Designing a nanobody against an ABM domain protein

The target is an ABM domain-containing protein from Actinomycetota.

Target sequence: MHAVVFQVDLKEGQEEKQVREELDQLIGFVETLPGFVRGTWVNDGRRGLSLVFFESEEAARNVAAGASMPPDSTVTLRSVDVYEVWGEAPR

Starting nanobody, numbered sequentially like the target: QVQLVESGGGLVQAGGSLRLSCAASGSIDGFVFMGWYRQAPGKQRELVAAINYGGVPLYADSVKGRFTLSRDNAKNTVYLQMNSLKPEDTAVYYCNVFLGRRYWGQGTQVTVSS

Structure prediction before any mutation:
Amino acid sequence: MHAVVFQVDLKEGQEEKQVREELDQLIGFVETLPGFVRGTWVNDGRRGLSLVFFESEEAARNVAAGASMPPDSTVTLRSVDVYEVWGEAPR
Amino acid sequence: QVQLVESGGGLVQAGGSLRLSCAASGSIDGFVFMGWYRQAPGKQRELVAAINYGGVPLYADSVKGRFTLSRDNAKNTVYLQMNSLKPEDTAVYYCNVFLGRRYWGQGTQVTVSS
Repeated sequence: MHAVVFQVDLKEGQEEKQVREELDQLIGFVETLPGFVRGTWVNDGRRGLSLVFFESEEAARNVAAGASMPPDSTVTLRSVDVYEVWGEAPR
Repeated sequence: QVQLVESGGGLVQAGGSLRLSCAASGSIDGFVFMGWYRQAPGKQRELVAAINYGGVPLYADSVKGRFTLSRDNAKNTVYLQMNSLKPEDTAVYYCNVFLGRRYWGQGTQVTVSS
């Protein structure tokens, strides 16, 4: 199992409601990606980070390859990195 | 607001080819993702192929190596070349564009006979 880690900055002047609406639409798309297992999207009001888990390294690297956001997005993409999952704890 | 029109579906024998087209009625500049989904009877709609703003395509494992996504930005059109078709590819194919929200076409039927 591998995770794709996305880091973003929220653009100045963006309303939280608009950022959340854009995120909801993105989550709906991400859930349909090949090999998707689960995802977690976190935000502190200025920066966002997500862990999106895939069944295989190939699935994760295919998603990470060429990832970008259009200029008019509510966020700026800072980094996309692939990690092997070394452990998880339930609950 | 964007309207999507699919074309190119039909009946084809196994091993054959079809090319689907999806023309957008307005500018799709600034899209996040665009591509194709399909839904077979009794199944959930699934991603077939998509391309992100950076131009990198993604394919479902079941179609990898057989289907090719391409686009013509001047025409606001995305294409799906489907080769080596199998009966399992029988479905309604829907064009999708993610541009602030997700837009859907009405679908085009693809039927692959054995």

No experimental measurements are used; all structures and binding effects are computational predictions.

Problem: What happens when the nanobody changes F to Y at position 33, L to I at 58, L to R at 99 and G to T at 100?

Solution: The modelled interface improves, making this the current lead. In the CDR3 loop, L99 had no steady contact, whereas R99 packs against target P70 and forms a salt bridge with D72. T100 reaches target E22 and S73, where glycine only grazed Q25. Y33 and I58 keep their predecessors' contacts with target F29 and N62. The new charge pair plausibly helps, though no swap is tested alone.

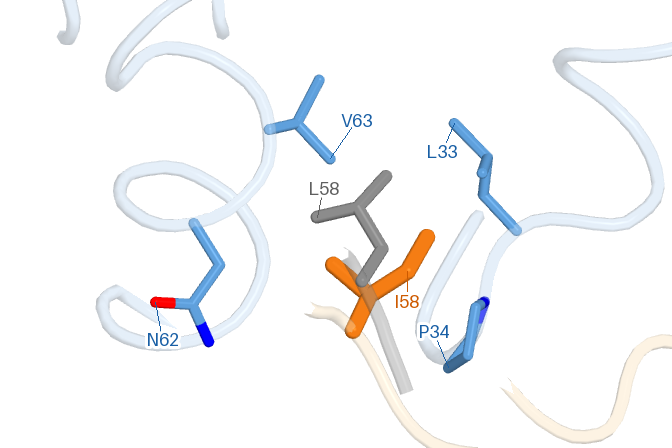
L to I at position 58 near target L33, P34, N62 and V63, with old side chains gray, new ones orange and target residues blue. Throughout, dashed lines are the polar contacts of just the one model drawn; only those that persist from model to model count as bonds in the text.

Problem: How does the lead respond to Y to N at position 53, P to I at 57 and R to Q at 102?

Solution: This step comes out ahead in the prediction, and all three swaps carry forward. Binder R102 only brushed the target helix, but Q102 hydrogen-bonds through its backbone to target Q25 and rests against F29. A shorter, neutral side chain may settle there more easily. The CDR2 swaps add no evident contact.

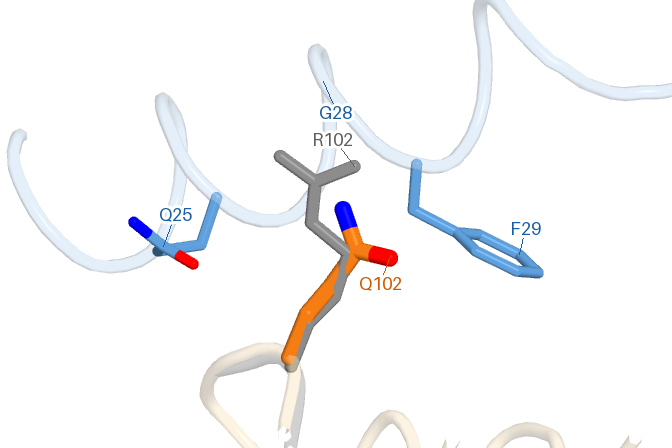
R to Q at position 102 beside target Q25, G28 and F29.

Problem: What follows from G to R at position 30, V to I at 32, Y to L at 33 and R to D at 99?

Solution: A large predicted loss follows, so the lead stays. In CDR1, R30 gains target P71 and a salt bridge to D72, I32 adds M69, and L33 still meets F29. However, binder D99 loses arginine's salt bridge and most of its contact with target P70. An acid near the acidic D72 may be part of the cost.

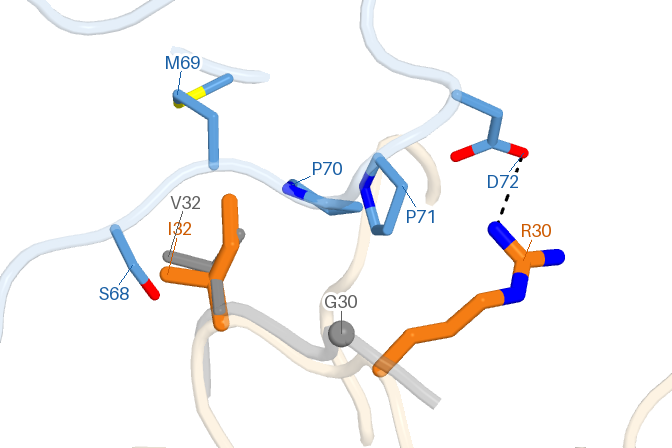
V to I at position 32 and G to R at 30 beside target residues S68 through D72.

Problem: How does the design fare with V to I at position 32, I to P at 58, Y to N at 59 and R to F at 101?

Solution: It is far less likely to bind, by the model, and is dropped. No reliable pose emerges. In the lead, binder V32 meets target P70, I58 meets P34 and N62, and R101 meets Q25. Proline could distort the CDR2 strand, but the cause is unresolved.

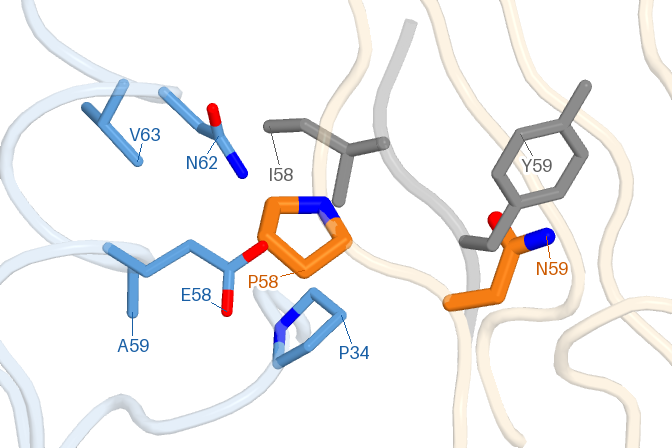
I to P at position 58 and Y to N at 59, laid onto the earlier pose, near target P34, E58 and N62.

Problem: What comes of N to Q at position 96, F to L at 98 and Q to L at 102?

Solution: These swaps bring a predicted gain and give the new current lead. Binder Q96, one carbon longer than asparagine, now reaches target F29. L98 keeps F29 while giving up phenylalanine's contacts with target Q25 and L26. L102 retains both F29 and the backbone hydrogen bond to Q25, which needs no polar side chain. Together they may enclose the target's aromatic ring more snugly.

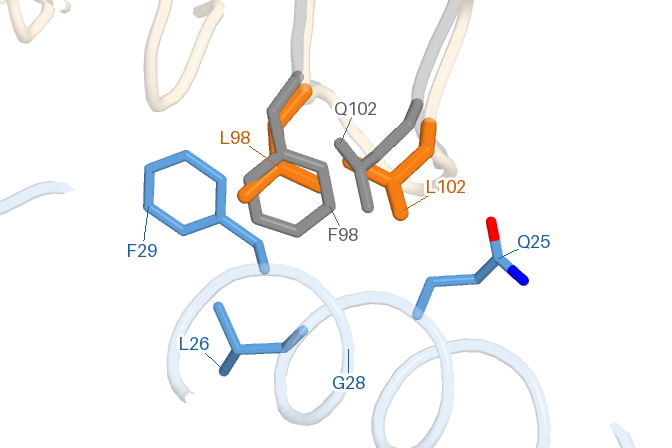
F to L at position 98 and Q to L at 102 around target Q25, L26 and F29.

Problem: What is the effect of D to Y at position 29, I to W at 58, L to V at 98 and T to Q at 100?

Solution: The modelled interface deteriorates sharply, and the lead is unchanged. Binder Y29 gains target P71, and Q100 hydrogen-bonds to D72 but leaves P70. W58 keeps target P34 while losing N62 and V63, suggesting tryptophan fits poorly. V98 still touches target F29, though Q96 no longer does.

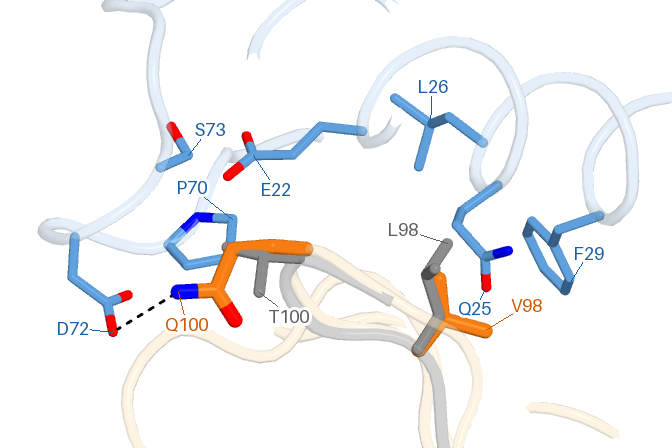
T to Q at position 100 and L to V at 98 near target E22, F29, P70 and D72.

Problem: Where do G to A at position 30, N to D at 52, G to Y at 54 and I to L at 58 take the design?

Solution: It falls far behind in the prediction and is set aside, with no dependable pose. The lead's N52 hydrogen-bonds to the backbone of target A65, and aspartate lacks its amide donor. Replacing two glycines may also strain the binder's loops.

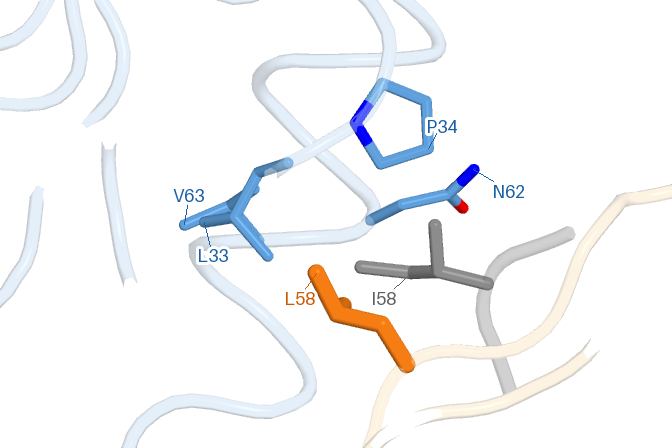
I to L at position 58 near target L33, P34, N62 and V63.

Problem: What results from Y to E at position 59, L to N at 98 and R to W at 101?

Solution: The swaps are predicted to impair binding severely and are discarded. The model cannot place this variant with confidence. Binder L98 lay against target F29, which a polar asparagine may suit poorly, while R101 lay against Q25 and Y59 only skimmed P34.

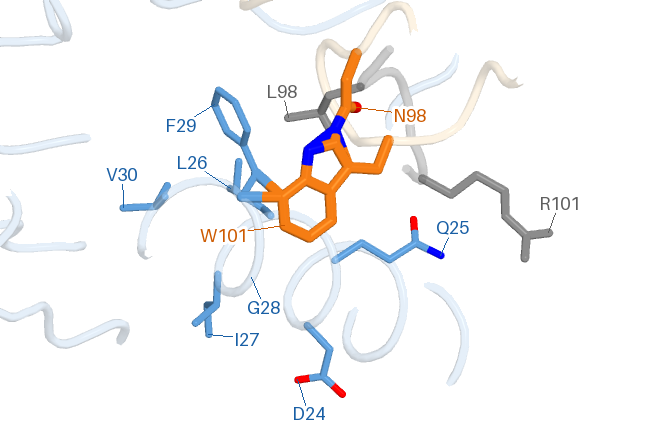
R to W at position 101 and L to N at 98 beside target residues D24 through V30.

Problem: How do G to K at position 30, L to I at 98 and R to F at 99 compare with the lead?

Solution: They come out far behind in the prediction, so none is kept. Binder K30 gains target P71, and F99 lies against P70 and D72 but cannot form a salt bridge. I98 retains target F29, yet Q96 and L102 lose it. Both the missing charge and the looser packing could matter.

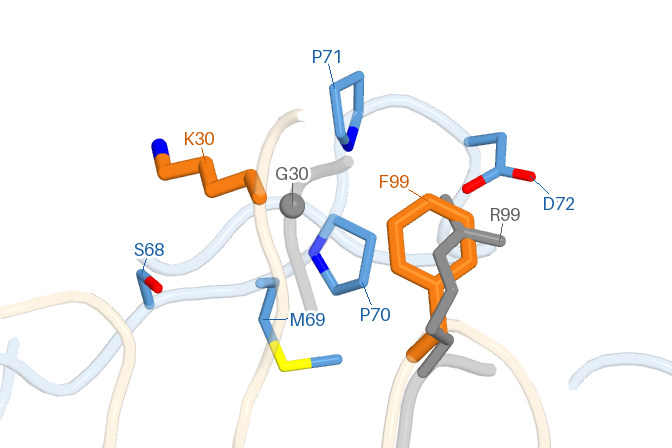
G to K at position 30 and R to F at 99 beside target residues S68 through D72.

Problem: What about N to V at position 52, N to Y at 53 and Y to W at 59?

Solution: Predicted binding drops steeply, and the lead stands. No trustworthy pose is found. Binder residues 53 and 59 were peripheral, and earlier leads carried Y53. Suspicion therefore falls on valine, whose side chain cannot replace N52's hydrogen bond to target A65.

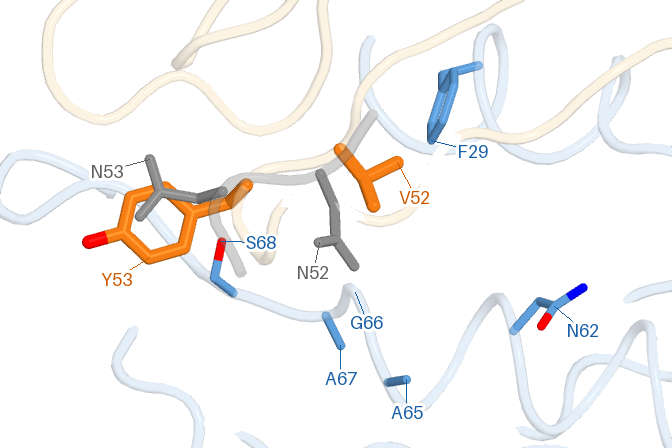
N to V at position 52 and N to Y at 53 near target A65, G66 and S68.

Problem: What changes with V to F at position 32, Y to F at 33 and T to S at 100?

Solution: The result is a large predicted loss, leaving the lead in place. Binder F32 meets target F6 and L26 instead of P70, while F33 stays on F29. S100 hydrogen-bonds to target D72 but also leaves P70. Uncovering that proline may outweigh the new contacts.

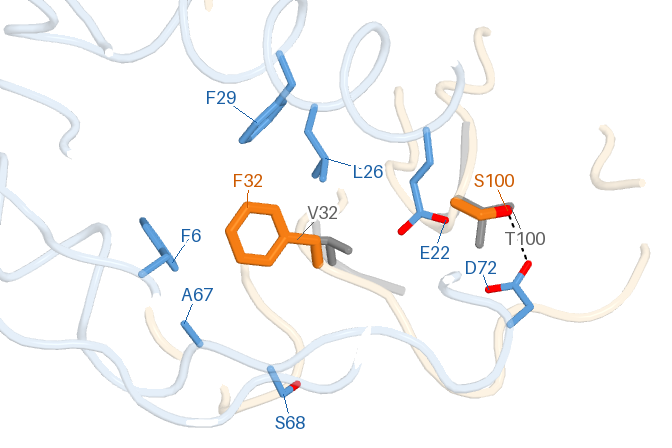
T to S at position 100 and V to F at 32 near target F6, E22, L26 and D72.

Problem: How does the model judge G to A at position 30, Y to H at 33, T to D at 100 and L to G at 102?

Solution: The variant is much less likely to bind, by the model, and is not retained. Its pose is uncertain. Binder T100 sat by target E22 and D72, which could repel aspartate. Y33 and L102 both covered target F29; histidine is more polar, and glycine offers no side chain.

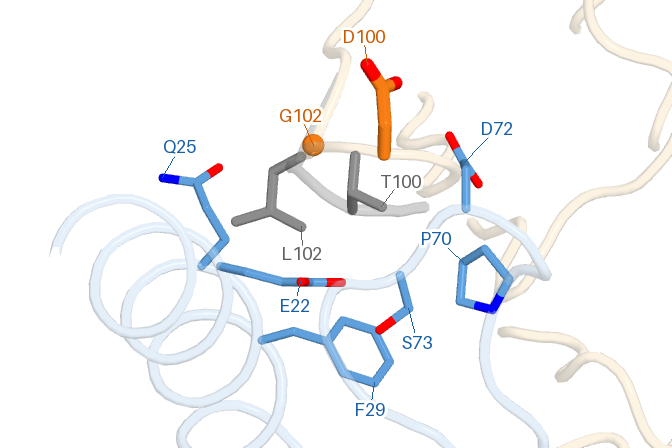
T to D at position 100 and L to G at 102, laid onto the earlier pose, near target E22, Q25, F29 and D72.

Problem: What do N to I at position 52, V to K at 56 and R to N at 101 do?

Solution: They are predicted to impair binding greatly, and the lead holds. Without a credible pose, only the old contacts offer clues. Isoleucine removes the amide that bonded to target A65, lysine puts a long, charged chain where V56 met N62 and A65, and asparagine may fall short of Q25.

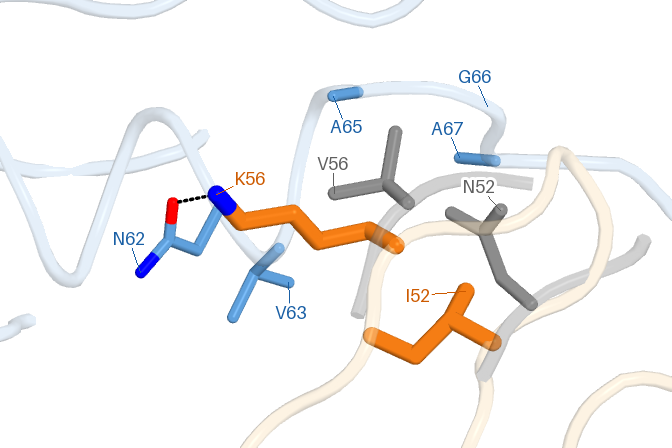
N to I at position 52 and V to K at 56 near target N62, A65 and G66.

Problem: What is the outcome of Y to L at position 33, N to T at 52 and N to V at 53?

Solution: The modelled interface deteriorates greatly, so these swaps are left behind. Binder L33 keeps target F29, and V53 remains peripheral. T52 touches target G66 but loses the hydrogen bond to A65, while I58 loses N62 and V63. This suggests that CDR2 loosens more broadly.

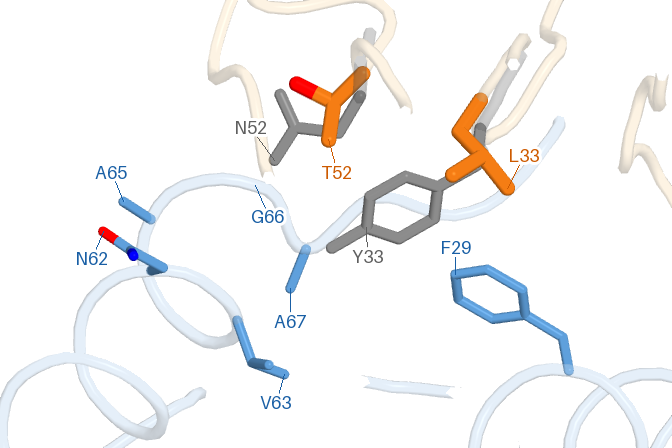
N to T at position 52 and Y to L at 33 near target F29, A65 and G66.

Problem: How does the lead take G to F at position 30, Y to M at 33 and G to L at 54?

Solution: Another large predicted loss leaves the lead as it is. Binder F30 spreads across target S68 through P71, L54 gains G66, and M33 stays on F29. Meanwhile, N52 loses target G66, and Q96 and L102 lose F29. Added bulk may displace existing contacts.

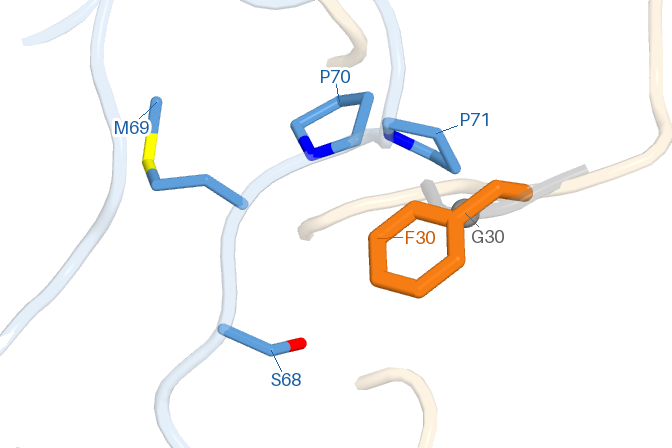
G to F at position 30 beside target S68, M69, P70 and P71.

Problem: What happens with Y to F at position 33, I to L at 58 and Q to N at 96?

Solution: Restoring these starting residues comes out behind in the prediction, so the lead remains. Binder F33 still meets target F29, but the shorter N96 only grazes it. L58 keeps target N62 while losing P34 and V63. Side-chain reach and branching seem to matter, though their shares are unknown.

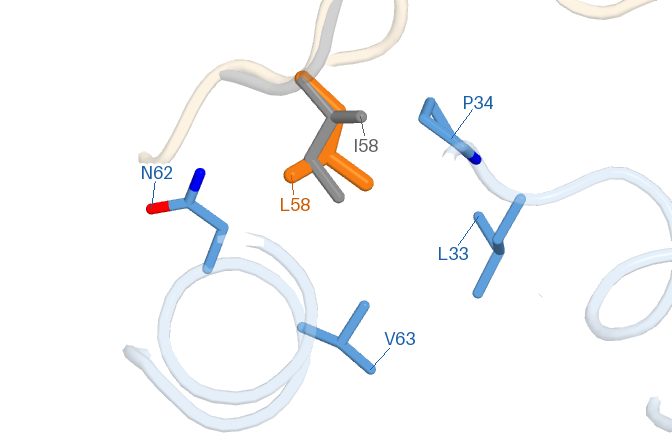
I to L at position 58 near target L33, P34, N62 and V63.

Problem: What follows from V to A at position 56, Y to G at 59 and L to M at 102?

Solution: The variant is less likely to bind, by the model, and is not adopted. Binder M102 preserves leucine's contacts and adds target G28. The smaller A56 keeps target A65 but loses N62, and I58, next to the new glycine, trades P34 and V63 for L33. Weaker CDR2 packing may explain the loss.

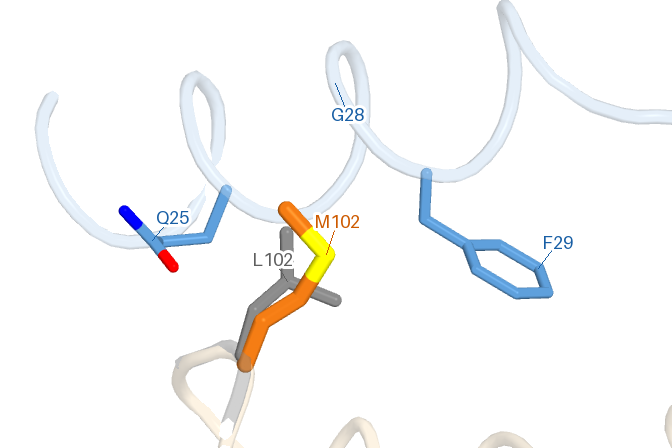
L to M at position 102 beside target Q25, G28 and F29.

The best design combines the swaps of the first, second and fifth steps. It comes out far ahead of the start in the prediction, with a confidently modelled interface.

Final sequence: QVQLVESGGGLVQAGGSLRLSCAASGSIDGFVYMGWYRQAPGKQRELVAAINNGGVIIYADSVKGRFTLSRDNAKNTVYLQMNSLKPEDTAVYYCQVLRTRLYWGQGTQVTVSS

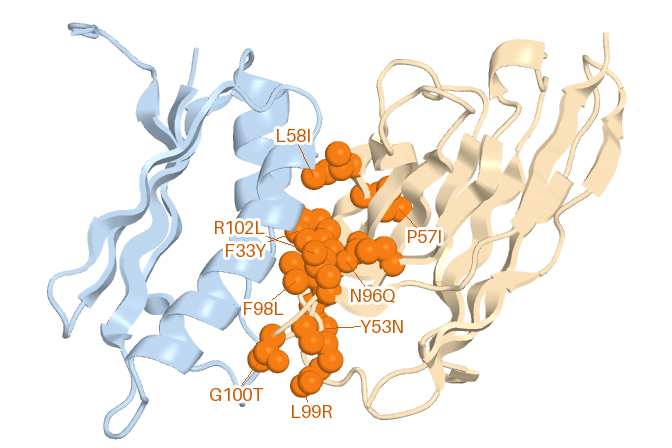
The final complex, with the target pale blue, the binder pale orange and side chains that differ from the start as orange spheres.

The predictions favor surrounding target F29 with aromatic binder residues Y33 and Y37, a glutamine long enough to reach from 96, and leucines at 98 and 102. Y37 also hydrogen-bonds to target T32, and the backbone of 102 to Q25, where R101 packs. At target P70 and D72, they favor compact V32, positively charged R99 and neutral T100. Along target A65 and G66 they favor the amide of N52, with hydrophobic L47, V56 and I58 covering the neighboring L33, P34, N62 and V63.

The predictions discourage acids at binder positions 99 and 100, replacing N52 or the glycines at 30 and 54, and bulky rings at 32 and 58. Because swaps always come in groups, these preferences are inferences, and extra contacts alone do not ensure a predicted gain.